Mutating a nanobody against the bacterial adaptor protein ClpS

The target, a bacterial protein containing the ClpS core domain: MARIADSLPSIIERPDEQVQDSSHGEGWMVTVYNNETNTYDEVILILMIATHCNAEEAYIETWEIDHLGKSVVHRASQETCQEVASVIATIGIQVEVSQEWAD

The starting nanobody: EVQLVESGGGLVQPGRSLTLSCAASGSGSNLFSAGWYRQAPGKQRELVAAIHVFIIEYADSVKGRFTISRDNAKNSIYLQMNSLRPEDTALYYCARWMLSGGRYDYWGQGTQVTVSS

Co-folded model of the target and the binder:
């Protein structure tokens, strides 16, 4: 059983956390939840397709899903988040569109 | 479903080189996050090298001697093993990560590397 072999290097694991004061104005987010059936590669690819992010960002989000249970992978208008979520859902992973807190 | 096939193992003398290959096939399979593990008789399986998109890791025991690489056109990863030593003797597996709890897909018997004088 691997102990630490698949850990994410620390310098990369925080790009999403540094976007803490988001004034994107859109108010909605897409959250993807962990499971036991998808591979890292499936999730990386679908996140790149759905959110137009690069592979490094998709890997970090996939790592968060695995190790933290979930990741916010997109922030936008409700309509855009629903479109993104519909693409992500095609690989059978749980995805949620929700409104960010205004406070 | 993804299938991984390892190849390139063999019997070699100490100081020589081998290149291991791992080819992925099946629907939707990319090797963005994959690696090489090895298991010697009587020992636990250990990570040898991993490639995570742009991040590469090596076990201390092989650093400077082994190089992992990926060829996206062939959907393959490789392990170039230089300056082989008897302690590198093991069954080498290609694996990739599953979500949830560190499980890995293993798709074959592995490829045997034997370093013996």
């Amino acid at each position: 059983m691997a102990r630490i072999a698949d850990s994410l290097p620390s310098i990369i694991e925080r790009p999403d956390e540094q976007v803490q004061d988001s004034s994107h104005g859109e108010g909605w987010m897409v959250t993807v939840y962990n499971n036991e059936t998808n591979t890292y590669d499936e999730v990386i690819l679908i996140l790149m397709i759905a959110t137009h992010c690069n592979a490094e960002e998709a890997y970090i989000e996939t790592w968060e899903i695995d190790h933290l249970g979930k990741s916010v992978v997109h922030r936008a208008s409700q309509e855009t988040c629903q479109e993104v979520a519909s693409v992500i859902a095609t690989i059978g992973i749980q995805v949620e569109v929700s409104q960010e807190w205004a406070d | 479903e993804v299938q991984l096939v390892e190849s390139g193992g063999g019997l070699v003398q100490p100081g020589r080189s081998l290149t291991l290959s791992c080819a992925a096939s099946g629907s939707g399979s990319n090797l963005f996050s994959a690696g090489w593990y090895r298991q010697a008789p009587g020992k636990q399986r250990e990570l040898v090298a991993a490639i995570h998109v742009f991040i590469i890791e090596y076990a201390d025991s092989v650093k400077g001697r082994f190089t992992i690489s990926r060829d996206n056109a062939k959907n393959s990863i490789y392990l170039q093993m230089n300056s082989l030593r008897p302690e590198d003797t093991a069954l080498y597996y290609c694996a990739r990560w599953m979500l949830s709890g560190g499980r890995y897909d293993y798709w074959g018997q592995g490829t045997q590397v034997t370093v013996s004088s």

Residues are numbered sequentially along each chain, not by an antibody scheme. Every structure and every effect on binding described here is computed rather than measured.

The site comprises the target's loop from Asn34 to Thr39, the helix beginning at Tyr40, and a helical stretch from Ala55 to Asp66. The binder's CDR3 lies along the loop and Tyr40, CDR1 meets target Asp41, and CDR2 rests against target Tyr59. Each step mutates the parent, the best design so far.

1. Mutating glycine 102 to leucine leaves predicted binding essentially unchanged. Neither residue makes steady contact from this CDR3 position, so the added hydrocarbon apparently has nothing to cover. Nearby contacts rearrange a little, and the parent is kept.

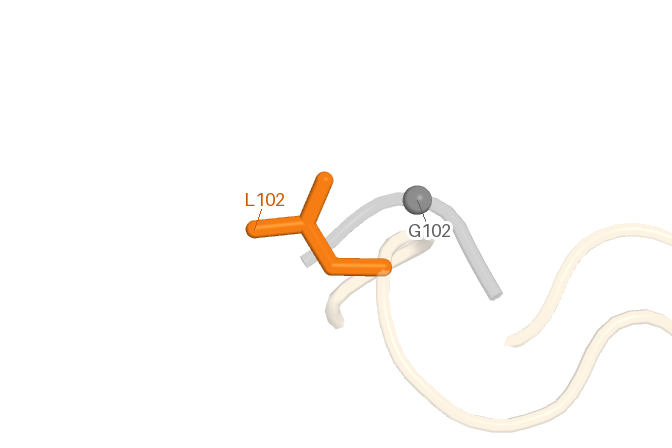
Glycine 102 (gray) to leucine (orange), with no target residue (blue in other close-ups) near enough to draw. These views use one predicted model apiece and draw its polar contacts as dashes; some don't hold up in repeat predictions, and the text doesn't count them.

2. With leucine 99 mutated to glutamine, the modelled interface deteriorates sharply. This CDR3 leucine sits among target Asn35, Asn38, Tyr40, Val43, Ile65 and Asp66, its backbone hydrogen-bonded to that of Asn38. The variant cannot be placed reliably, perhaps because a polar amide is costly to bury in this partly hydrophobic pocket. Leucine stays.

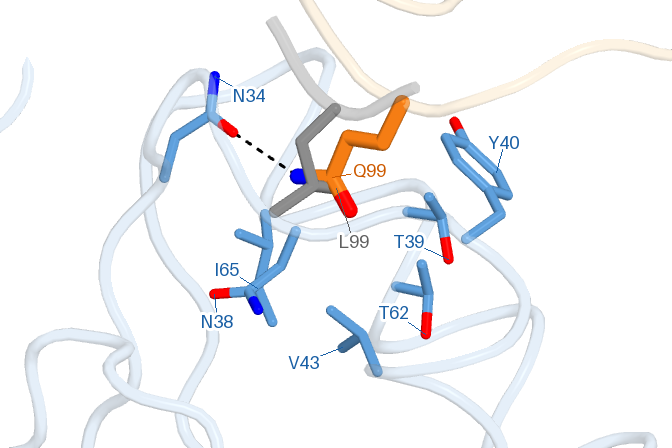
Leucine 99 to glutamine, among target Asn38, Tyr40, Val43 and Ile65.

3. Changing histidine 52 to phenylalanine makes predicted binding much weaker. The histidine, in CDR2, lies against target Tyr59. Phenylalanine keeps a ring but lacks its polar nitrogens; with no dependable model of the variant, the cause remains uncertain. The mutation is dropped.

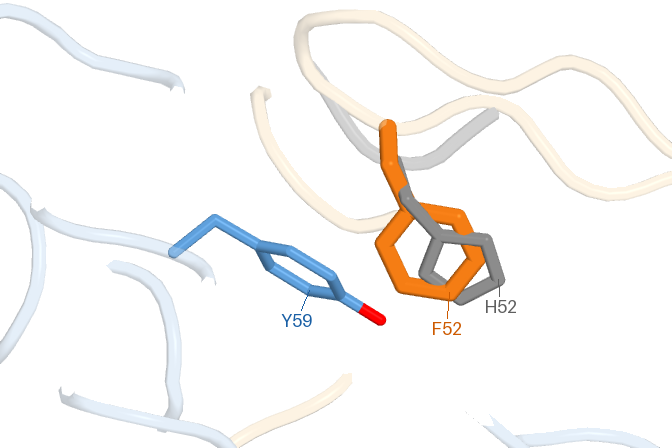
Histidine 52 to phenylalanine, overlaid on the parent's pose beside target Tyr59.

4. The glycine 101 to arginine variant scores far below the parent and is discarded. Glycine only grazes target Asp66, and although arginine could in principle pair with that acid, no convincing complex emerges. CDR3 may need glycine's small size or backbone freedom here.

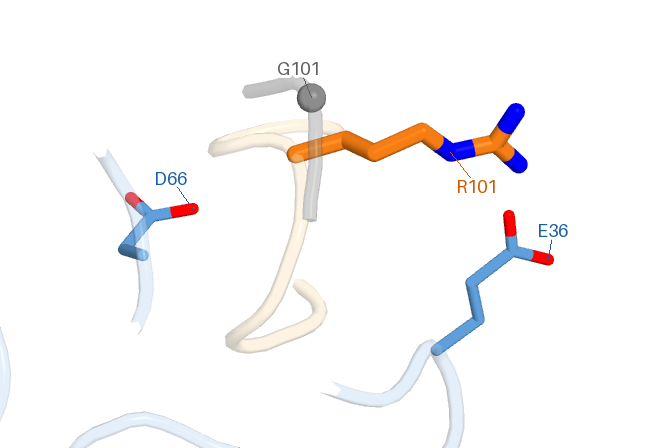
Glycine 101 to arginine, near target Glu36 and Asp66.

5. Asparagine 30 to threonine, together with leucine 99 to alanine, greatly reduces predicted binding. Binder Asn30 merely brushes target Asp41 and Leu45, whereas Leu99 fills a pocket that alanine would leave largely empty. That cavity is the likelier cause, but the pose is uncertain and the mutations arrive together. The parent stands.

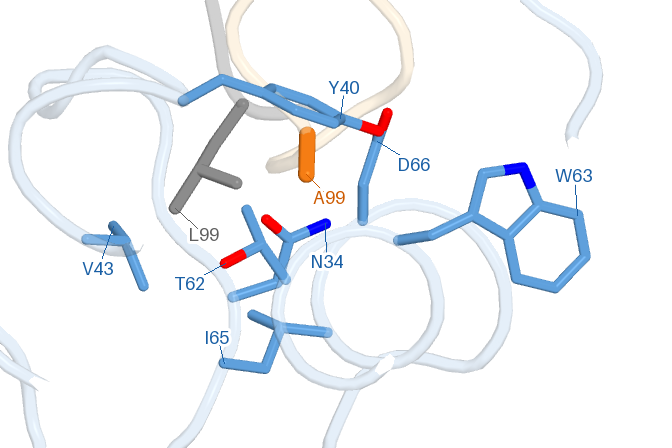
Leucine 99 to alanine, overlaid among target Tyr40, Val43, Thr62 and Ile65.

6. Predicted binding is weaker after mutating valine 53 to tyrosine and isoleucine 55 to leucine. In CDR2, the valine fits against target Ala55 and Tyr59, while the isoleucine hardly reaches target Leu8. Tyrosine may be too bulky, though the variant's placement is too doubtful to tell. Neither mutation is kept.

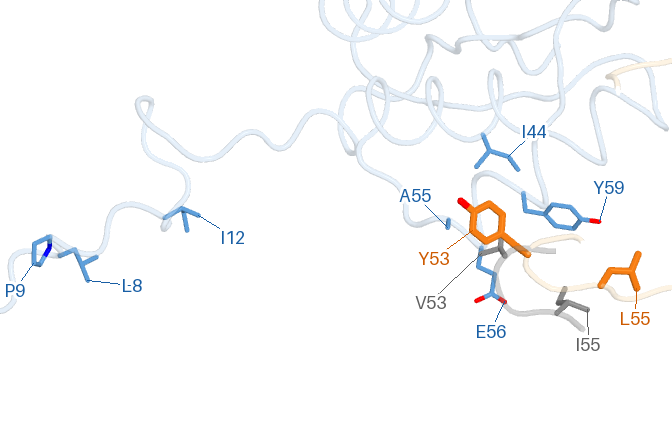
Valine 53 to tyrosine and isoleucine 55 to leucine, near target Leu8, Ala55, Glu56 and Tyr59.

7. On mutating tryptophan 97 to phenylalanine, the modelled interface improves. Both CDR3 residues lie against target Tyr40 and hydrogen-bond with it backbone to backbone, so the contacts do not explain the gain. The smaller ring may simply fit more easily. This variant becomes the parent.

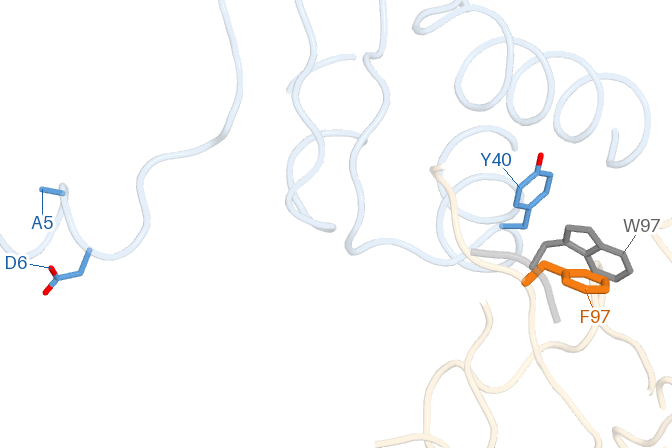
Tryptophan 97 to phenylalanine, with target Ala5, Asp6 and Tyr40.

8. Combining leucine 31 to lysine with isoleucine 55 to leucine makes predicted binding far weaker. Binder Leu31 scarcely meets target Asp41, and binder Ile55 now rests on target Tyr59. No reliable pose results, so either the new charge or the altered branching could be responsible. Both are rejected.

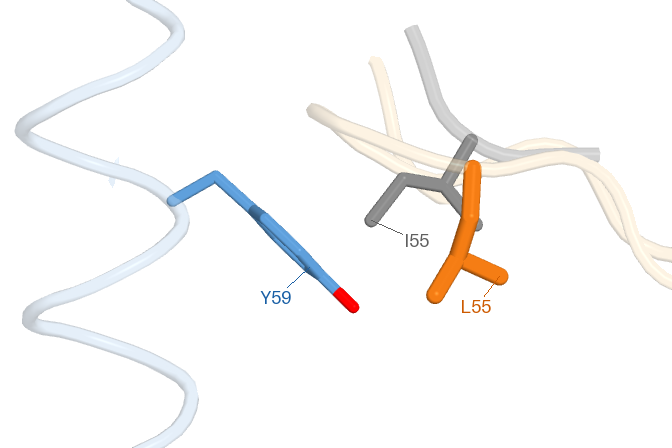
Isoleucine 55 to leucine, overlaid beside target Tyr59.

9. Leucine 31 to glutamine plus leucine 99 to glutamine scores far below the parent, which is retained. The complex is again poorly defined. As in step 2, losing leucine's hydrophobic fit with target Tyr40, Val43 and Ile65 could suffice, so little is learned about binder position 31.

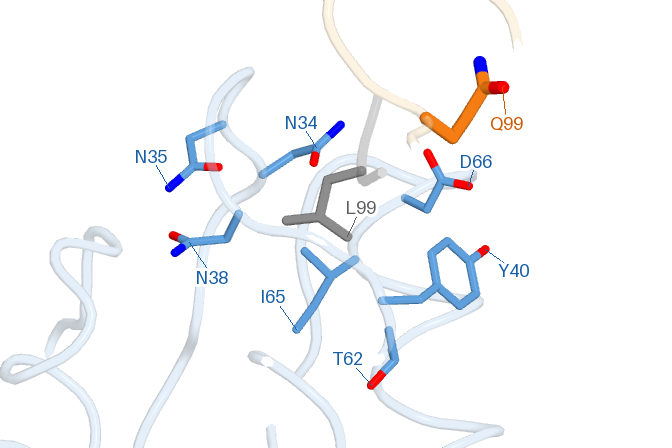
Leucine 99 to glutamine, among target Asn35, Tyr40, Ile65 and Asp66.

10. The modelled interface deteriorates severely with serine 33 to isoleucine and serine 100 to aspartate. Binder Ser33 touches target Tyr40 and bonds through its backbone to Asp41; binder Ser100 does likewise with target Glu36 and Asp66. The variant has no trustworthy pose, but crowding by isoleucine and repulsion between acids are both plausible. The serines stay.

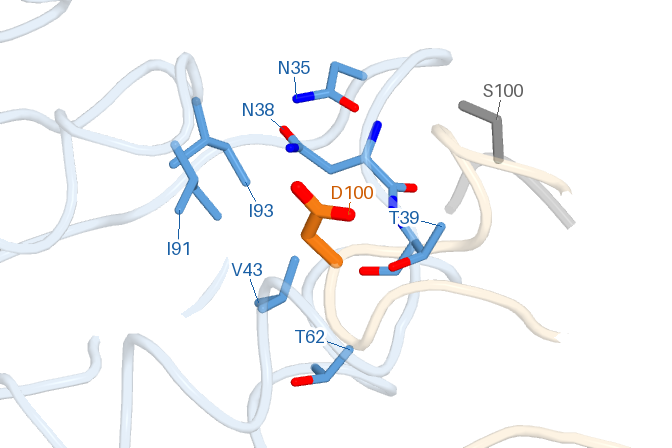
Serine 100 to aspartate, overlaid near target Asn35, Asn38, Thr39 and Ile93.

11. Mutating histidine 52 to glutamate greatly reduces predicted binding. Glutamate keeps the contact with target Tyr59, adds a hydrogen bond to it and forms a salt bridge with target Arg3. These favorable-looking contacts do not account for the result. The parent is unchanged.

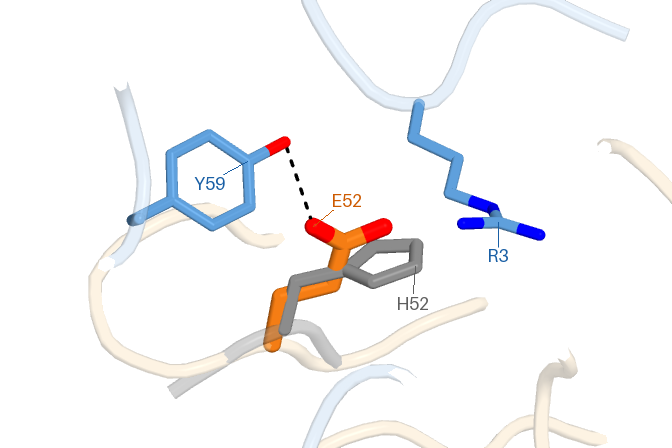
Histidine 52 to glutamate, with target Arg3 and Tyr59.

12. With asparagine 30 to isoleucine and leucine 99 to aspartate, predicted binding is much weaker, and the pair is dropped. The binder cannot be positioned with confidence. Its Asn30 has little contact to lose, but Asp99 would bring a charge against target Val43 and Ile65, probably the greater penalty.

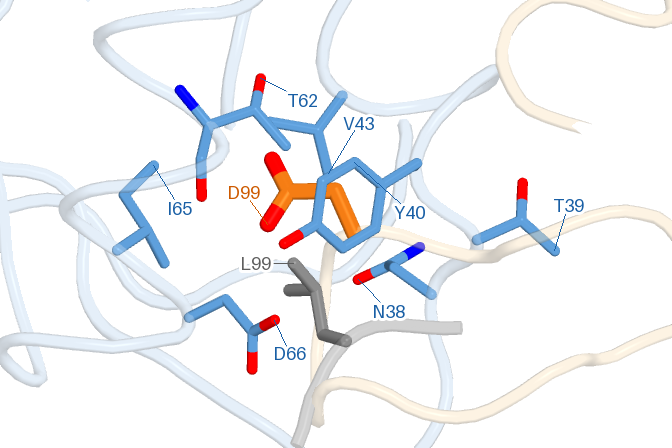
Leucine 99 to aspartate, overlaid among target Tyr40, Val43, Ile65 and Asp66.

13. Serine 33 to threonine scores about level with the parent. Threonine preserves serine's contacts, reaches target Tyr59 and adds a side-chain hydrogen bond to target Asp41. The binder also shifts, which may offset these gains. Serine is retained.

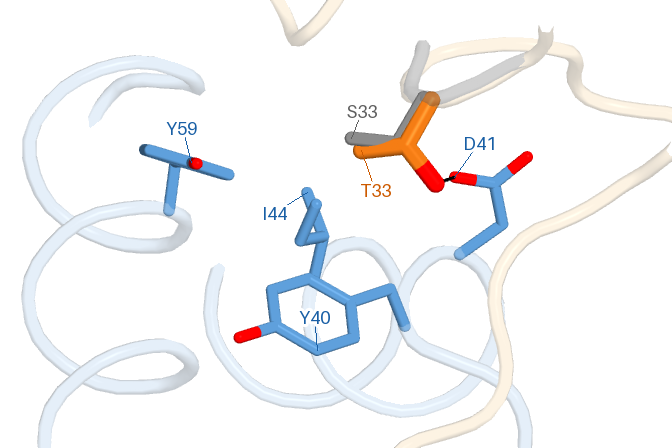
Serine 33 to threonine, with target Tyr40, Asp41, Ile44 and Tyr59.

14. Predicted binding is improved by mutating asparagine 30 to threonine. Where asparagine only skims the surface, threonine hydrogen-bonds to target Asp41. The backbone of binder Leu31 now bonds to that aspartate too, and binder Arg96 settles against it, although Leu99 loses touch with target Ile65. Closer engagement of Asp41 probably explains the gain, and the result points to alanine as the problem in step 5. Thr30 is carried forward.

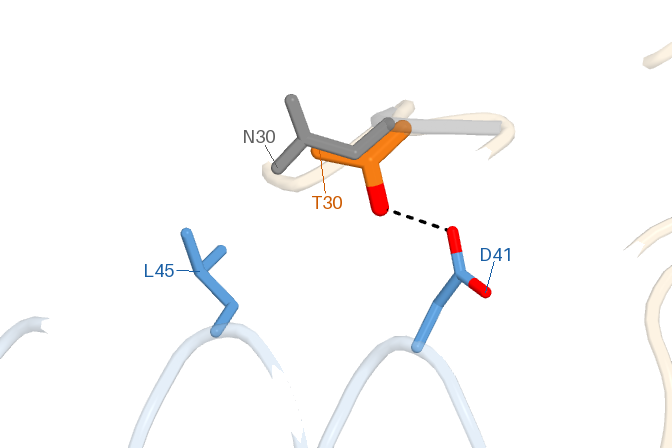
Asparagine 30 to threonine, beside target Asp41 and Leu45.

15. After mutating arginine 103 to lysine, predicted binding is effectively unchanged. The arginine makes only glancing contact with target Glu36, and lysine makes no lasting contact, suggesting a peripheral position. Binder Phe32 also slips off target Met48. The parent is kept.

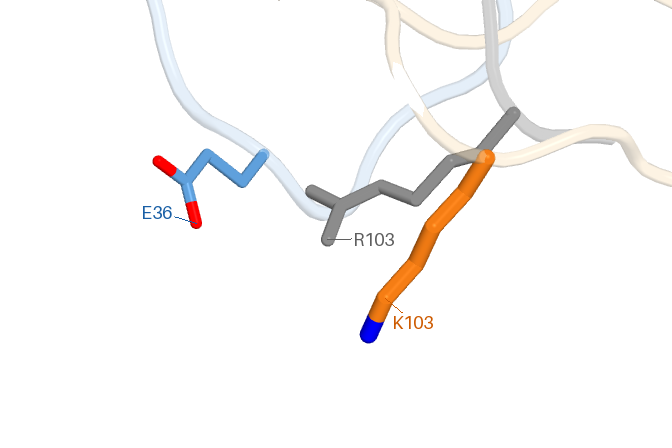
Arginine 103 to lysine, near target Glu36.

16. Histidine 52 to glutamate, paired with isoleucine 56 to threonine, scores above the parent. Glutamate still lies against target Tyr59 and adds a hydrogen bond to it, while neither residue at binder position 56 steadily touches the target. The contacts do not explain the reversal from step 11; Thr56, the inherited Thr30 or both may alter how glutamate is accommodated. Both mutations enter the parent.

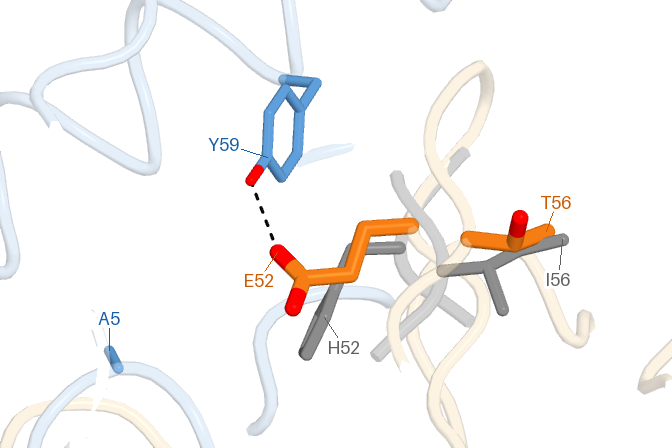
Histidine 52 to glutamate and isoleucine 56 to threonine, with target Ala5 and Tyr59.

17. Threonine 30 to arginine with methionine 98 to leucine makes the modelled interface deteriorate sharply. The hydrogen bonds from binder Thr30 and Leu31 to target Asp41 disappear, despite arginine's complementary charge. Methionine stretches along target Thr37, Asn38 and Thr39, whereas the shorter, branched leucine reaches only Thr39. Either loss could matter, and neither mutation is kept.

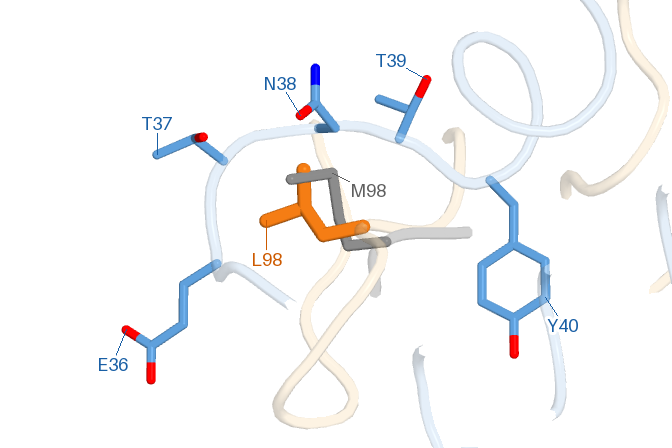
Methionine 98 to leucine, along target Glu36 to Tyr40.

18. Predicted binding is stronger with phenylalanine 32 to tyrosine and isoleucine 55 to tyrosine. Binder Tyr32 preserves the contacts with target Asp41, Ile44 and Met48 and extends to target Ala55. Binder position 55 trades target Ile12 for Ala2, while target Arg3 gains a hydrogen bond with binder Ser33, contact with Ala50 and a salt bridge with Glu52. Fuller coverage of the helices or a better hold on the target's N-terminus may contribute, but neither tyrosine can be credited alone. Both are adopted.

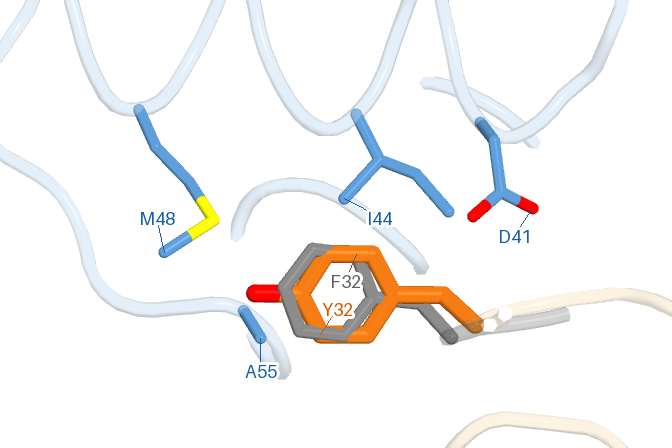
Phenylalanine 32 to tyrosine, with target Asp41, Ile44, Met48 and Ala55.

The best design comes from step 18, carries Thr30, Tyr32, Glu52, Tyr55, Thr56 and Phe97, and scores far above the start: EVQLVESGGGLVQPGRSLTLSCAASGSGSTLYSAGWYRQAPGKQRELVAAIEVFYTEYADSVKGRFTISRDNAKNSIYLQMNSLRPEDTALYYCARFMLSGGRYDYWGQGTQVTVSS

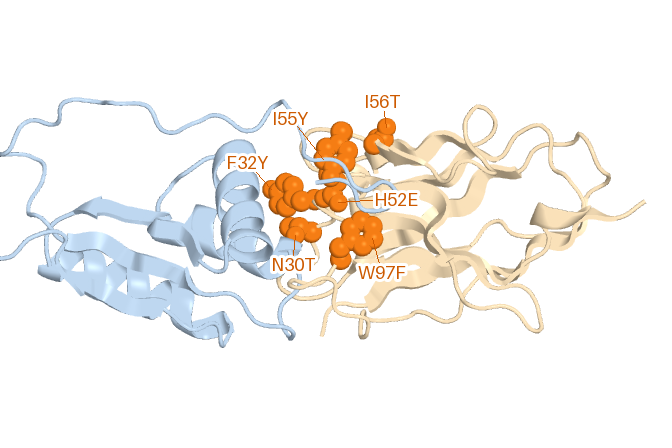
The final complex, with the target pale blue, the binder pale orange and the mutated side chains as orange spheres.

Against this target, the predictions favor a CDR3 with hydrophobic leucine at 99, in the pocket beside target Tyr40 and Val43, and phenylalanine rather than tryptophan at 97, both bonded to the target's backbone. Binder Met98, Ser100 and Gly101 are best retained, while positions 102 and 103 tolerate the changes tried.

In CDR1 they favor hydrogen bonds around target Asp41, with threonine at 30, an aromatic ring at 32 and a small hydroxyl-bearing residue at 33. In CDR2, Val53 and Phe54 cover target Glu56 and Tyr59, and Tyr55, favored alongside Tyr32, meets the target's N-terminus. Binder Glu52 links target Tyr59 and Arg3, but is favored only in the company of Thr30 and Thr56.

They disfavor polar or small residues at binder position 99, phenylalanine at 52 and arginine at 101. On the less certain evidence of paired mutations, they also argue against bulk at 33 or 53, leucine at 55 or 98, and new charges at 30, 31 or 100, even where an opposite charge lies nearby.